The target is a conserved cytosolic protein from Lactobacillaceae.

Target sequence: MNNYSYPIFPDWSKEELMDMMALYNAVESAYEDANGVNAEKVVKLYNRFREINPAKMEQKQIDRDFQNISDYSIYKTFQAATKAKTKNIRM

Starting nanobody, numbered sequentially along the chain: QVQLQESGGGLVQAGGSLRLSCAVSGIASRIFSIYWYRQAPGKQRELVAIILMAGMIYYADSAKGRFTISRDNTKNTVYLQMDNLKPEDTAVYYCNAQRGDDDYWGQGTQVTVSS

Predicted complex (target, then binder):
């Protein structure tokens, strides 16, 4: 039975961990905050997430695990950010 | 106009416990991601623990098994319970609150652990 936690991989450096936490926080904010989150920030963090986790299967697993816990989608948030007509996006 | 107030620091003997608080006030009971950091004299600030908006928790290696982070939504306060304290835990402890594009810092609370 899986524990209640977002994915954290032990081979992430401290810098990579902080970047992943920033992505998780940005995605949470897009769904939770009435003002949303900066679209450019989301795109930068998502690109960094792909650098940290280059295997597509790993990226998909992280998104699934995050969504199972939070009910929020990293990928859909990224898609919204790339299509943004405003500075901030809201999910 | 969000304000953060750390409290609960002080002097404690090695092996003792302290509970730090990070209270968020200002705009109505909004949930923030809370990061606890500490900075010892002559050292760089280091991460201690994180609690994200949905409740995910992370502990740095120095904190695992000894420190516990928790949130009381009714008080809009995040706690850091520090058990089995050691002299190397002596530092100013800071909380950082993040939500959306906002990033707020408290002024810090001193923790001193005597041997």
């Amino acid at each position: 039975m899986n524990n209640y936690s977002y994915p954290i991989f032990p081979d992430w450096s401290k810098e990579e961990l902080m970047d992943m936490m920033a992505l998780y926080n940005a995605v949470e904010s897009a769904y939770e905050d009435a003002n949303g989150v900066n679209a450019e920030k989301v795109v930068k963090l998502y690109n960094r997430f792909r650098e940290i986790n280059p295997a597509k299967m790993e990226q998909k697993q992280i998104d699934r695990d995050f969504q199972n816990i939070s009910d929020y989608s990293i990928y859909k948030t990224f898609q919204a950010a790339t299509k943004a007509k405003t500075k901030n996006i809201r999910m | 106009q969000v304000q953060l107030q750390e409290s609960g620091g002080g002097l404690v003997q090695a092996g003792g416990s302290l509970r730090l608080s990070c209270a968020v006030s200002g705009i109505a009971s909004r949930i923030f991601s809370i990061y606890w950091y500490r900075q010892a004299p002559g050292k760089q600030r280091e991460l201690v623990a994180i609690i994200l908006m949905a409740g995910m928790i992370y502990y740095a290696d120095s904190a695992k098994g000894r420190f516990t982070i928790s949130r009381d939504n009714t008080k809009n306060t995040v706690y850091l319970q520090m058990d089995n304290l050691k002299p190397e835990d002596t530092a100013v402890y800071y909380c950082n609150a993040q939500r959306g594009d906002d990033d707020y810092w408290g002024q810090g609370t001193q923790v001193t652990v005597s041997s």

All structures and effects on binding described here are a model's predictions, plausible but never measured.

## Step 1: S33N/D101T

In the binder's CDR1, S33 hydrogen-bonded to target N25. In CDR3, D101 packed against target N38 and hydrogen-bonded to its backbone and to N88. The pair S33N/D101T was predicted to be strongly deleterious. The model could no longer place the binder reliably. Either edit could have disturbed a closely spaced polar contact.

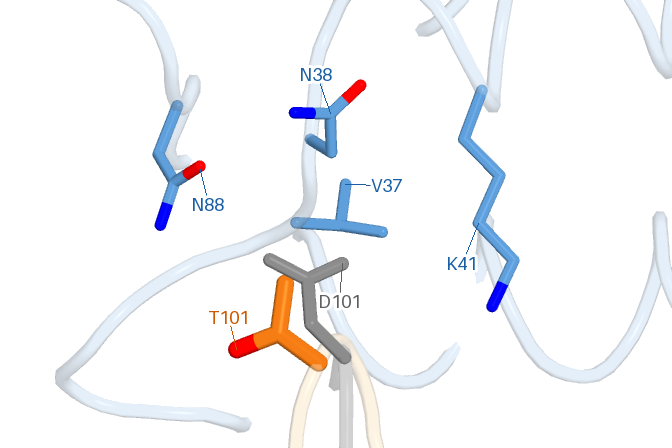
D101T beside target V37, N38, K41 and N88, with the old side chain gray, the new one orange and target residues blue. Each close-up shows one of several predicted models, with close polar atoms joined by dashes; the text counts only contacts that most of the models share.

## Step 2: A54W

A54W put a large aromatic ring in CDR2, where the alanine's backbone hydrogen-bonded to target E28. Predicted affinity was much lower, and no dependable binding mode emerged. With the backbone so close to the target, there was probably little room for tryptophan.

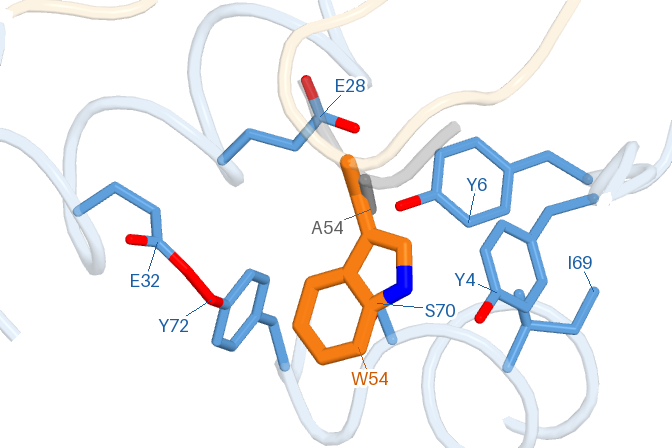
A54W among target Y6, E28, E32, I69, S70 and Y72.

## Step 3: S33T

S33T added a methyl group to the binder serine that hydrogen-bonded to target N25. This was predicted to be beneficial, and it became the baseline. Threonine kept that bond, although binder Q98 lost its own to N25. The methyl may have filled a little space or steadied the strand, but the contacts showed no obvious gain.

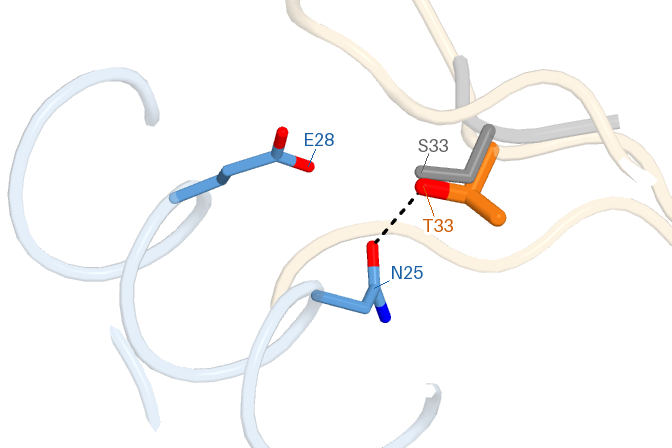
S33T next to target N25 and E28.

## Step 4: T33P/Y58E

T33P removed the hydroxyl bonded to target N25, while Y58E replaced a CDR2 ring lying against target I8 and L17. Predicted affinity fell sharply, and the complex had no well-defined arrangement. Proline could have distorted the backbone, and a carboxylate is a poor partner for aliphatic side chains; either might have sufficed.

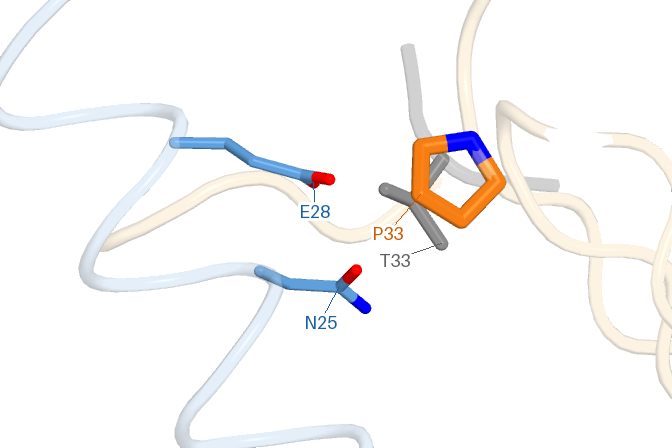
T33P with target N25 and E28.

## Step 5: M56I

M56I exchanged one hydrophobic side chain for another in CDR2, where methionine touched target S5, Y6, I8 and M21. The edit was predicted to be neutral, so the baseline kept M56. Isoleucine stayed against Y6 but otherwise packed on F66 and I69, apparently trading one set of nonpolar contacts for a comparable one.

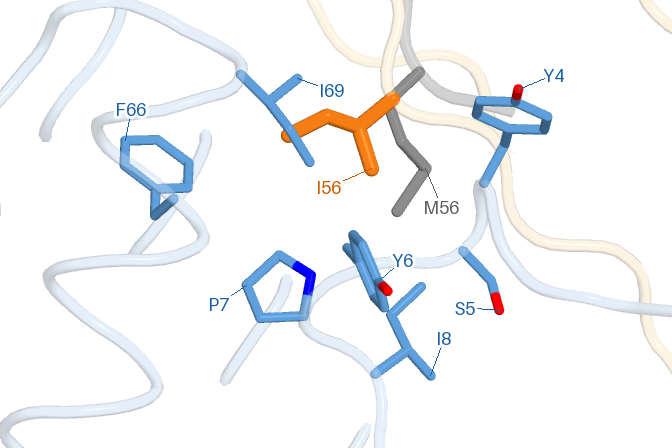
M56I amid target S5, Y6, I8, F66 and I69.

## Step 6: T33A/G100H

Binder T33 hydrogen-bonded to target N25, and the backbone of G100 in CDR3 bonded to target S29 and K41. T33A/G100H was predicted to be highly deleterious. The binder's placement became uncertain. Histidine may have crowded a turn suited to glycine, though the missing hydroxyl could not be ruled out here.

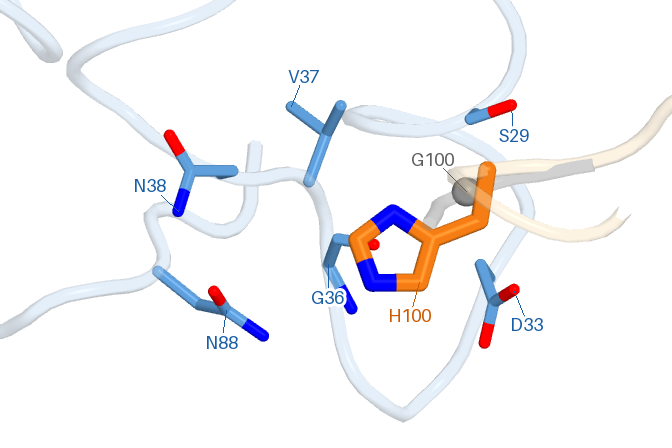
G100H near target S29, D33, G36, V37 and N38.

## Step 7: A54W

A54W was tried again, now with T33 in the binder, at the alanine whose backbone bonded to target E28. Predicted affinity was far below the baseline's. This time the complex could be read: tryptophan packed on target E28 and S70, but the backbone bond was gone. Binder M56 also lost target M21, and binder D101 its bond to N88, suggesting that accommodating the ring strained other parts of the interface.

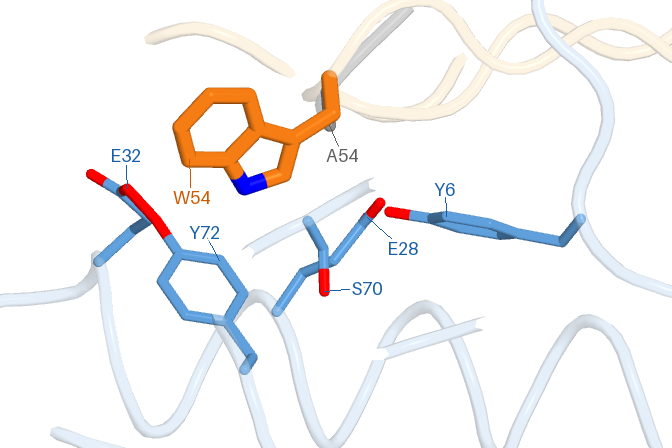
A54W alongside target Y6, E28, E32, S70 and Y72.

## Step 8: I34M

I34M altered a CDR1 residue with no consistent target contact. It was predicted to be deleterious. Methionine made no steady contact either, and binder L52 gained packing on target E28, which hardly explains a loss. This position usually faces the nanobody's core, so the edit may have unsettled the support for its neighbors.

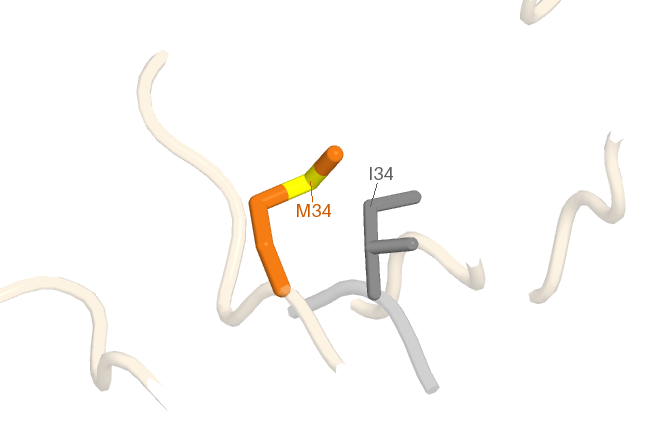
I34M, with no target residue near enough to draw.

## Step 9: Y35H/A54V

Binder Y35 in CDR1 rested on target M18, and binder A54 made its backbone bond to target E28. With Y35H/A54V, predicted affinity dropped steeply, and no convincing complex formed. Histidine offers methionine less nonpolar surface, while valine may have crowded position 54 as tryptophan seemed to. The two effects could not be separated.

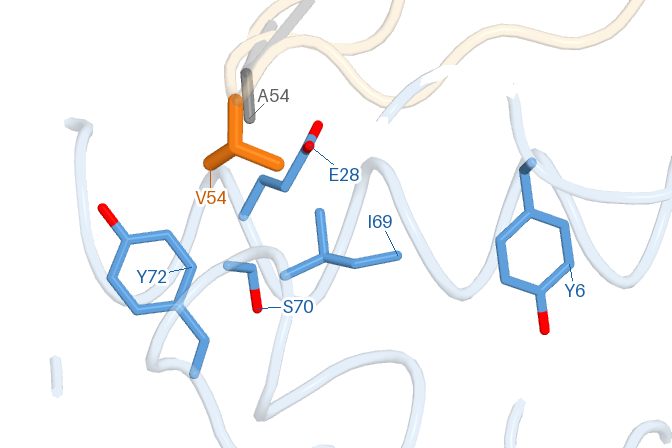
A54V with target Y6, E28, I69, S70 and Y72.

## Step 10: D101N

D101N removed the charge, but kept the shape, of the CDR3 residue that packed on target N38 and bonded to its backbone and to N88. Predicted affinity was much higher, and the edit joined T33 in the baseline. Asparagine retained those contacts and added packing on target V37. Its amide can donate hydrogen bonds as well as accept them, and is cheaper to bury than a carboxylate, which probably suited this uncharged cluster.

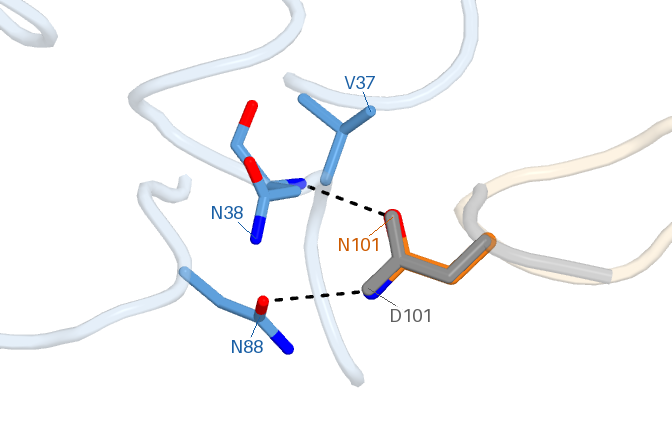
D101N against target V37, N38 and N88.

## Step 11: M53N

M53N shortened a CDR2 side chain that lay across target E28, S29 and E32, its backbone bonded to E28. The prediction was strongly deleterious, with the binder's position left unresolved. Methionine probably covered the aliphatic stems of the glutamates in a way that a short, polar residue could not.

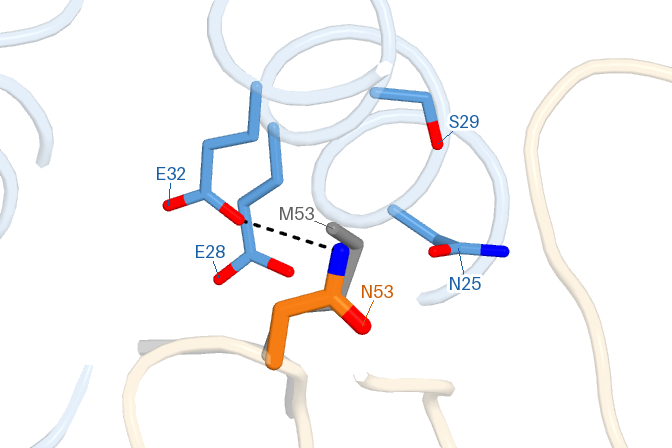
M53N facing target N25, E28, S29 and E32.

## Step 12: Q98L/N101S

In CDR3, Q98 only grazed target N25, whereas N101 packed on target V37 and N38 and bonded to the N38 backbone and N88. Q98L/N101S gave a much lower predicted affinity. Leucine remained marginal at N25, and serine merely brushed N38. Serine's shorter reach was the likelier cause, although neither edit was tested alone.

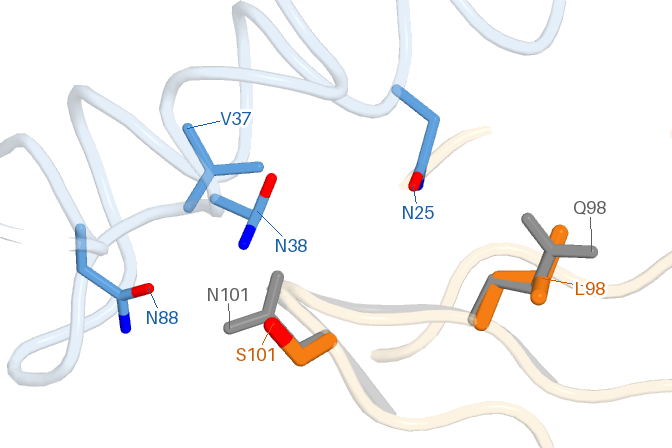
Q98L and N101S with target N25, V37, N38 and N88.

## Step 13: D102S

D102S removed another CDR3 charge, at a residue with no stable target contact. It was predicted to be neutral and was not kept. Serine also stayed clear of the target. The predicted gain from D101N therefore seemed to reflect local chemistry more than the binder's net charge.

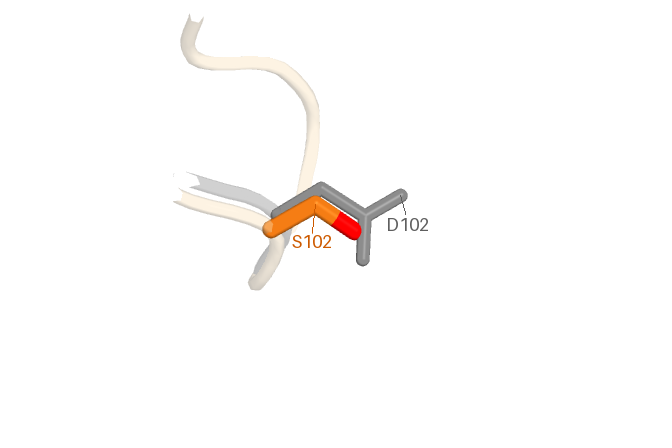
D102S, with no target residue within drawing range.

## Step 14: L52H/R99K

L52 in CDR2 packed on target Y6 and Y24. R99 in CDR3 lay against target D33, formed a salt bridge with it and bonded to the E32 backbone. L52H/R99K was predicted to be markedly deleterious. The binder shifted: histidine kept Y6 and bonded to E28 but lost Y24, and lysine barely reached S29, E32 and D33. Binder M53 lost its hold on E28 and E32, while binder Y35 gained a bond to N25. The new hydrogen bonds apparently did not repay the lost packing and salt bridge.

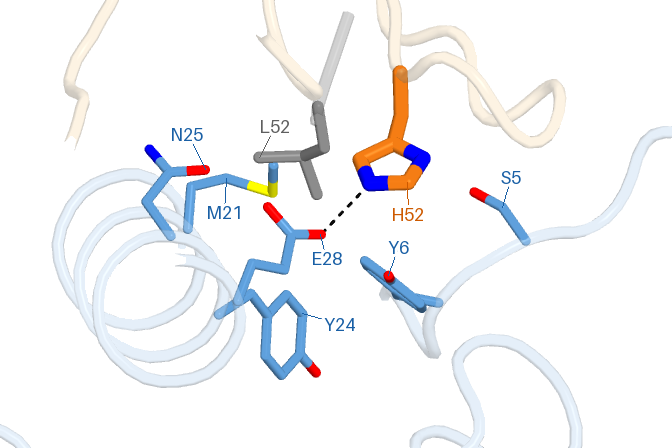
L52H among target Y6, M21, Y24, N25 and E28.

## Step 15: T33A/M56I

Binder T33 still bonded to target N25, and binder M56 now touched target S5, Y6 and I69. T33A/M56I was predicted to be strongly beneficial, and both edits entered the baseline alongside N101.

Alanine only skimmed N25 and E28, while isoleucine packed on Y6, I8, F66 and I69. Binder Y35 and L52 both gained target M21, L52 left Y6, and binder A54 reached S70. The smaller residue at 33 may have let the hydrophobic face settle closer. M56I alone had been predicted neutral on an earlier baseline, and T33A was never isolated, so the credit belongs to the pair. The T33 hydroxyl was evidently dispensable in this setting.

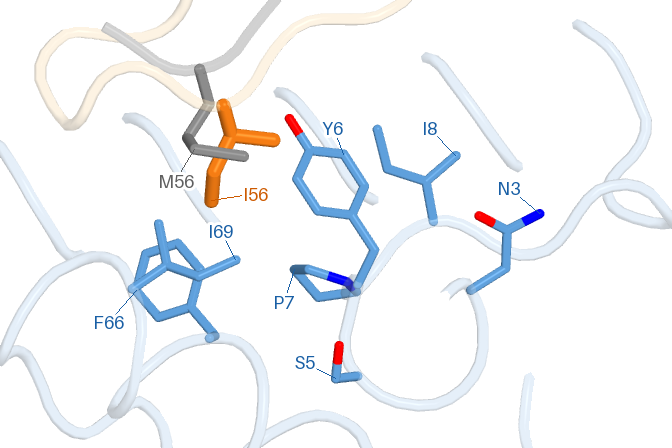
M56I surrounded by target Y6, P7, I8, F66 and I69.

## Step 16: L52D/I57T

L52D/I57T changed CDR2 at a leucine packed on target M21 and Y24 and an isoleucine whose backbone bonded to target Y6. Predicted affinity was far lower, and the model found no trustworthy docking. Aspartate would have put a charge against a nonpolar patch, close to target E28. Threonine could in principle keep a backbone bond, making position 52 the stronger suspect.

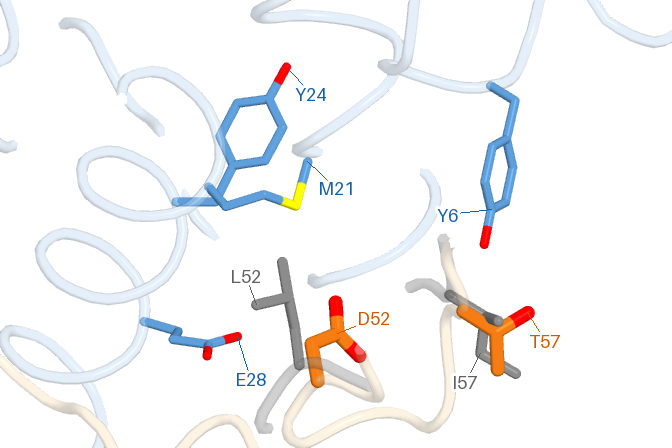
L52D and I57T, overlaid on the baseline's pose, with target Y6, M21, Y24 and E28.

## Step 17: G100H/N101D

Binder G100 bonded through its backbone to target S29, and N101 packed on target V37 and bonded to the N38 backbone and N88. G100H/N101D was predicted to be severely deleterious.

Histidine packed on V37 and bonded to the G36 backbone, with its own backbone bonded to K41, and aspartate formed a salt bridge with K41. Binder I56 also gained target P7. However, the bonds to S29, N38 and N88 disappeared, binder R99 lost its E32 bond and D33 packing, and framework L47 left target M18. CDR3 seemed to have rearranged at a net cost. Since N101D reversed a favorable edit, histidine need not bear all the blame.

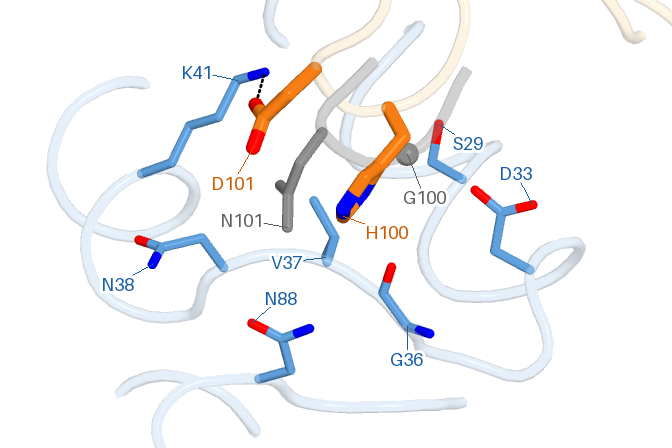
G100H and N101D near target S29, G36, V37, N38, K41 and N88.

## Step 18: M53N

M53N returned on the newer baseline, where the methionine packed on target E28 and E32 and its backbone bonded to E28. Once more, predicted affinity fell a long way. Asparagine kept the backbone bond and added a hydrogen bond to E32, while binder A33 and N101 gained packing on target N25 and N38, respectively. Packing on the glutamates was lost, which supported the idea that it mattered more than an extra polar bond.

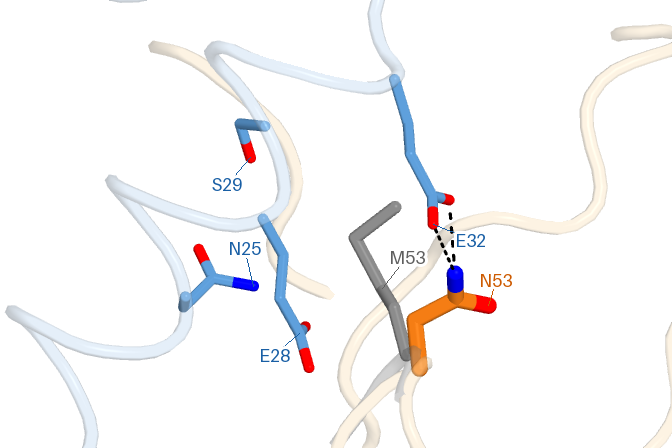
M53N beside target N25, E28, S29 and E32.

## Step 19: L52E/I57V

L52E/I57V again altered the binder leucine against target M21 and Y24 and the isoleucine whose backbone bonded to target Y6. The pair was predicted to be very deleterious, leaving no credible binding mode. Valine is a conservative replacement, so the glutamate was more likely responsible, for the same reasons as aspartate.

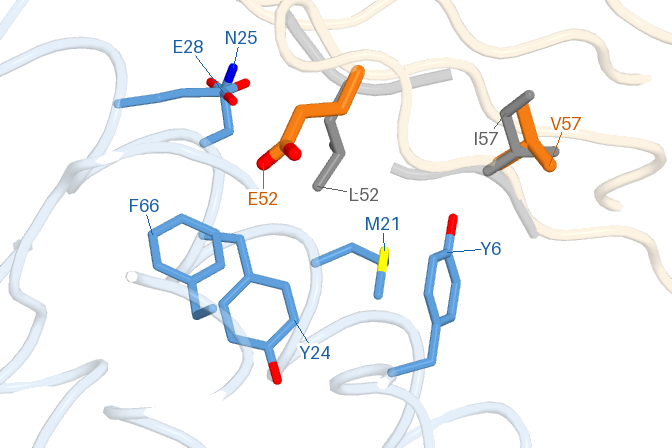
L52E and I57V, superposed on the baseline's pose, with target Y6, M21, Y24, E28 and F66.

## The final design

The best design came from step 15 and differed from the start by S33A/M56I/D101N. Its interface was modelled with confidence, and its predicted affinity was much higher than the starting nanobody's.

Final sequence: QVQLQESGGGLVQAGGSLRLSCAVSGIASRIFAIYWYRQAPGKQRELVAIILMAGIIYYADSAKGRFTISRDNTKNTVYLQMDNLKPEDTAVYYCNAQRGNDDYWGQGTQVTVSS

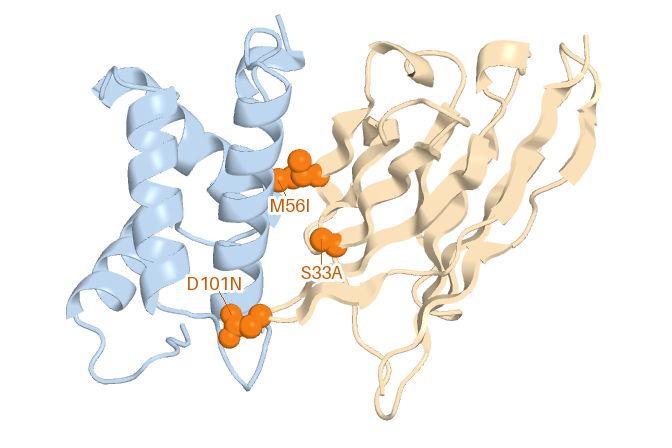
The final complex, with the target pale blue, the binder pale orange and side chains changed from the start as orange spheres.

## What this target wants

The predictions favored a hydrophobic binder face. Y35, L47, I50 and L52 covered target M18, M21 and Y24, while I56 and Y58 met target Y6, I8, L17, F66 and I69. At binder position 53 they favored a long nonpolar side chain across target E28 and E32, and at 54 an alanine, with both backbones bonded to E28. Position 33 did best small, as alanine paired with I56.

In CDR3, the favored arrangement was arginine at 99 against target D33, glycine at 100 beside target S29, and a neutral amide at 101 reaching target V37, N38 and N88. Position 102 appeared indifferent to losing its charge.

The predictions argued against bulk at binder position 54, asparagine at 53, methionine at 34 and aspartate at 101. From paired edits only, they also disfavored polar or charged replacements at 35, 52 and 58, lysine at 99, histidine at 100 and serine or threonine at 101. New hydrogen bonds and salt bridges generally failed to compensate in the model when existing packing was given up to make them.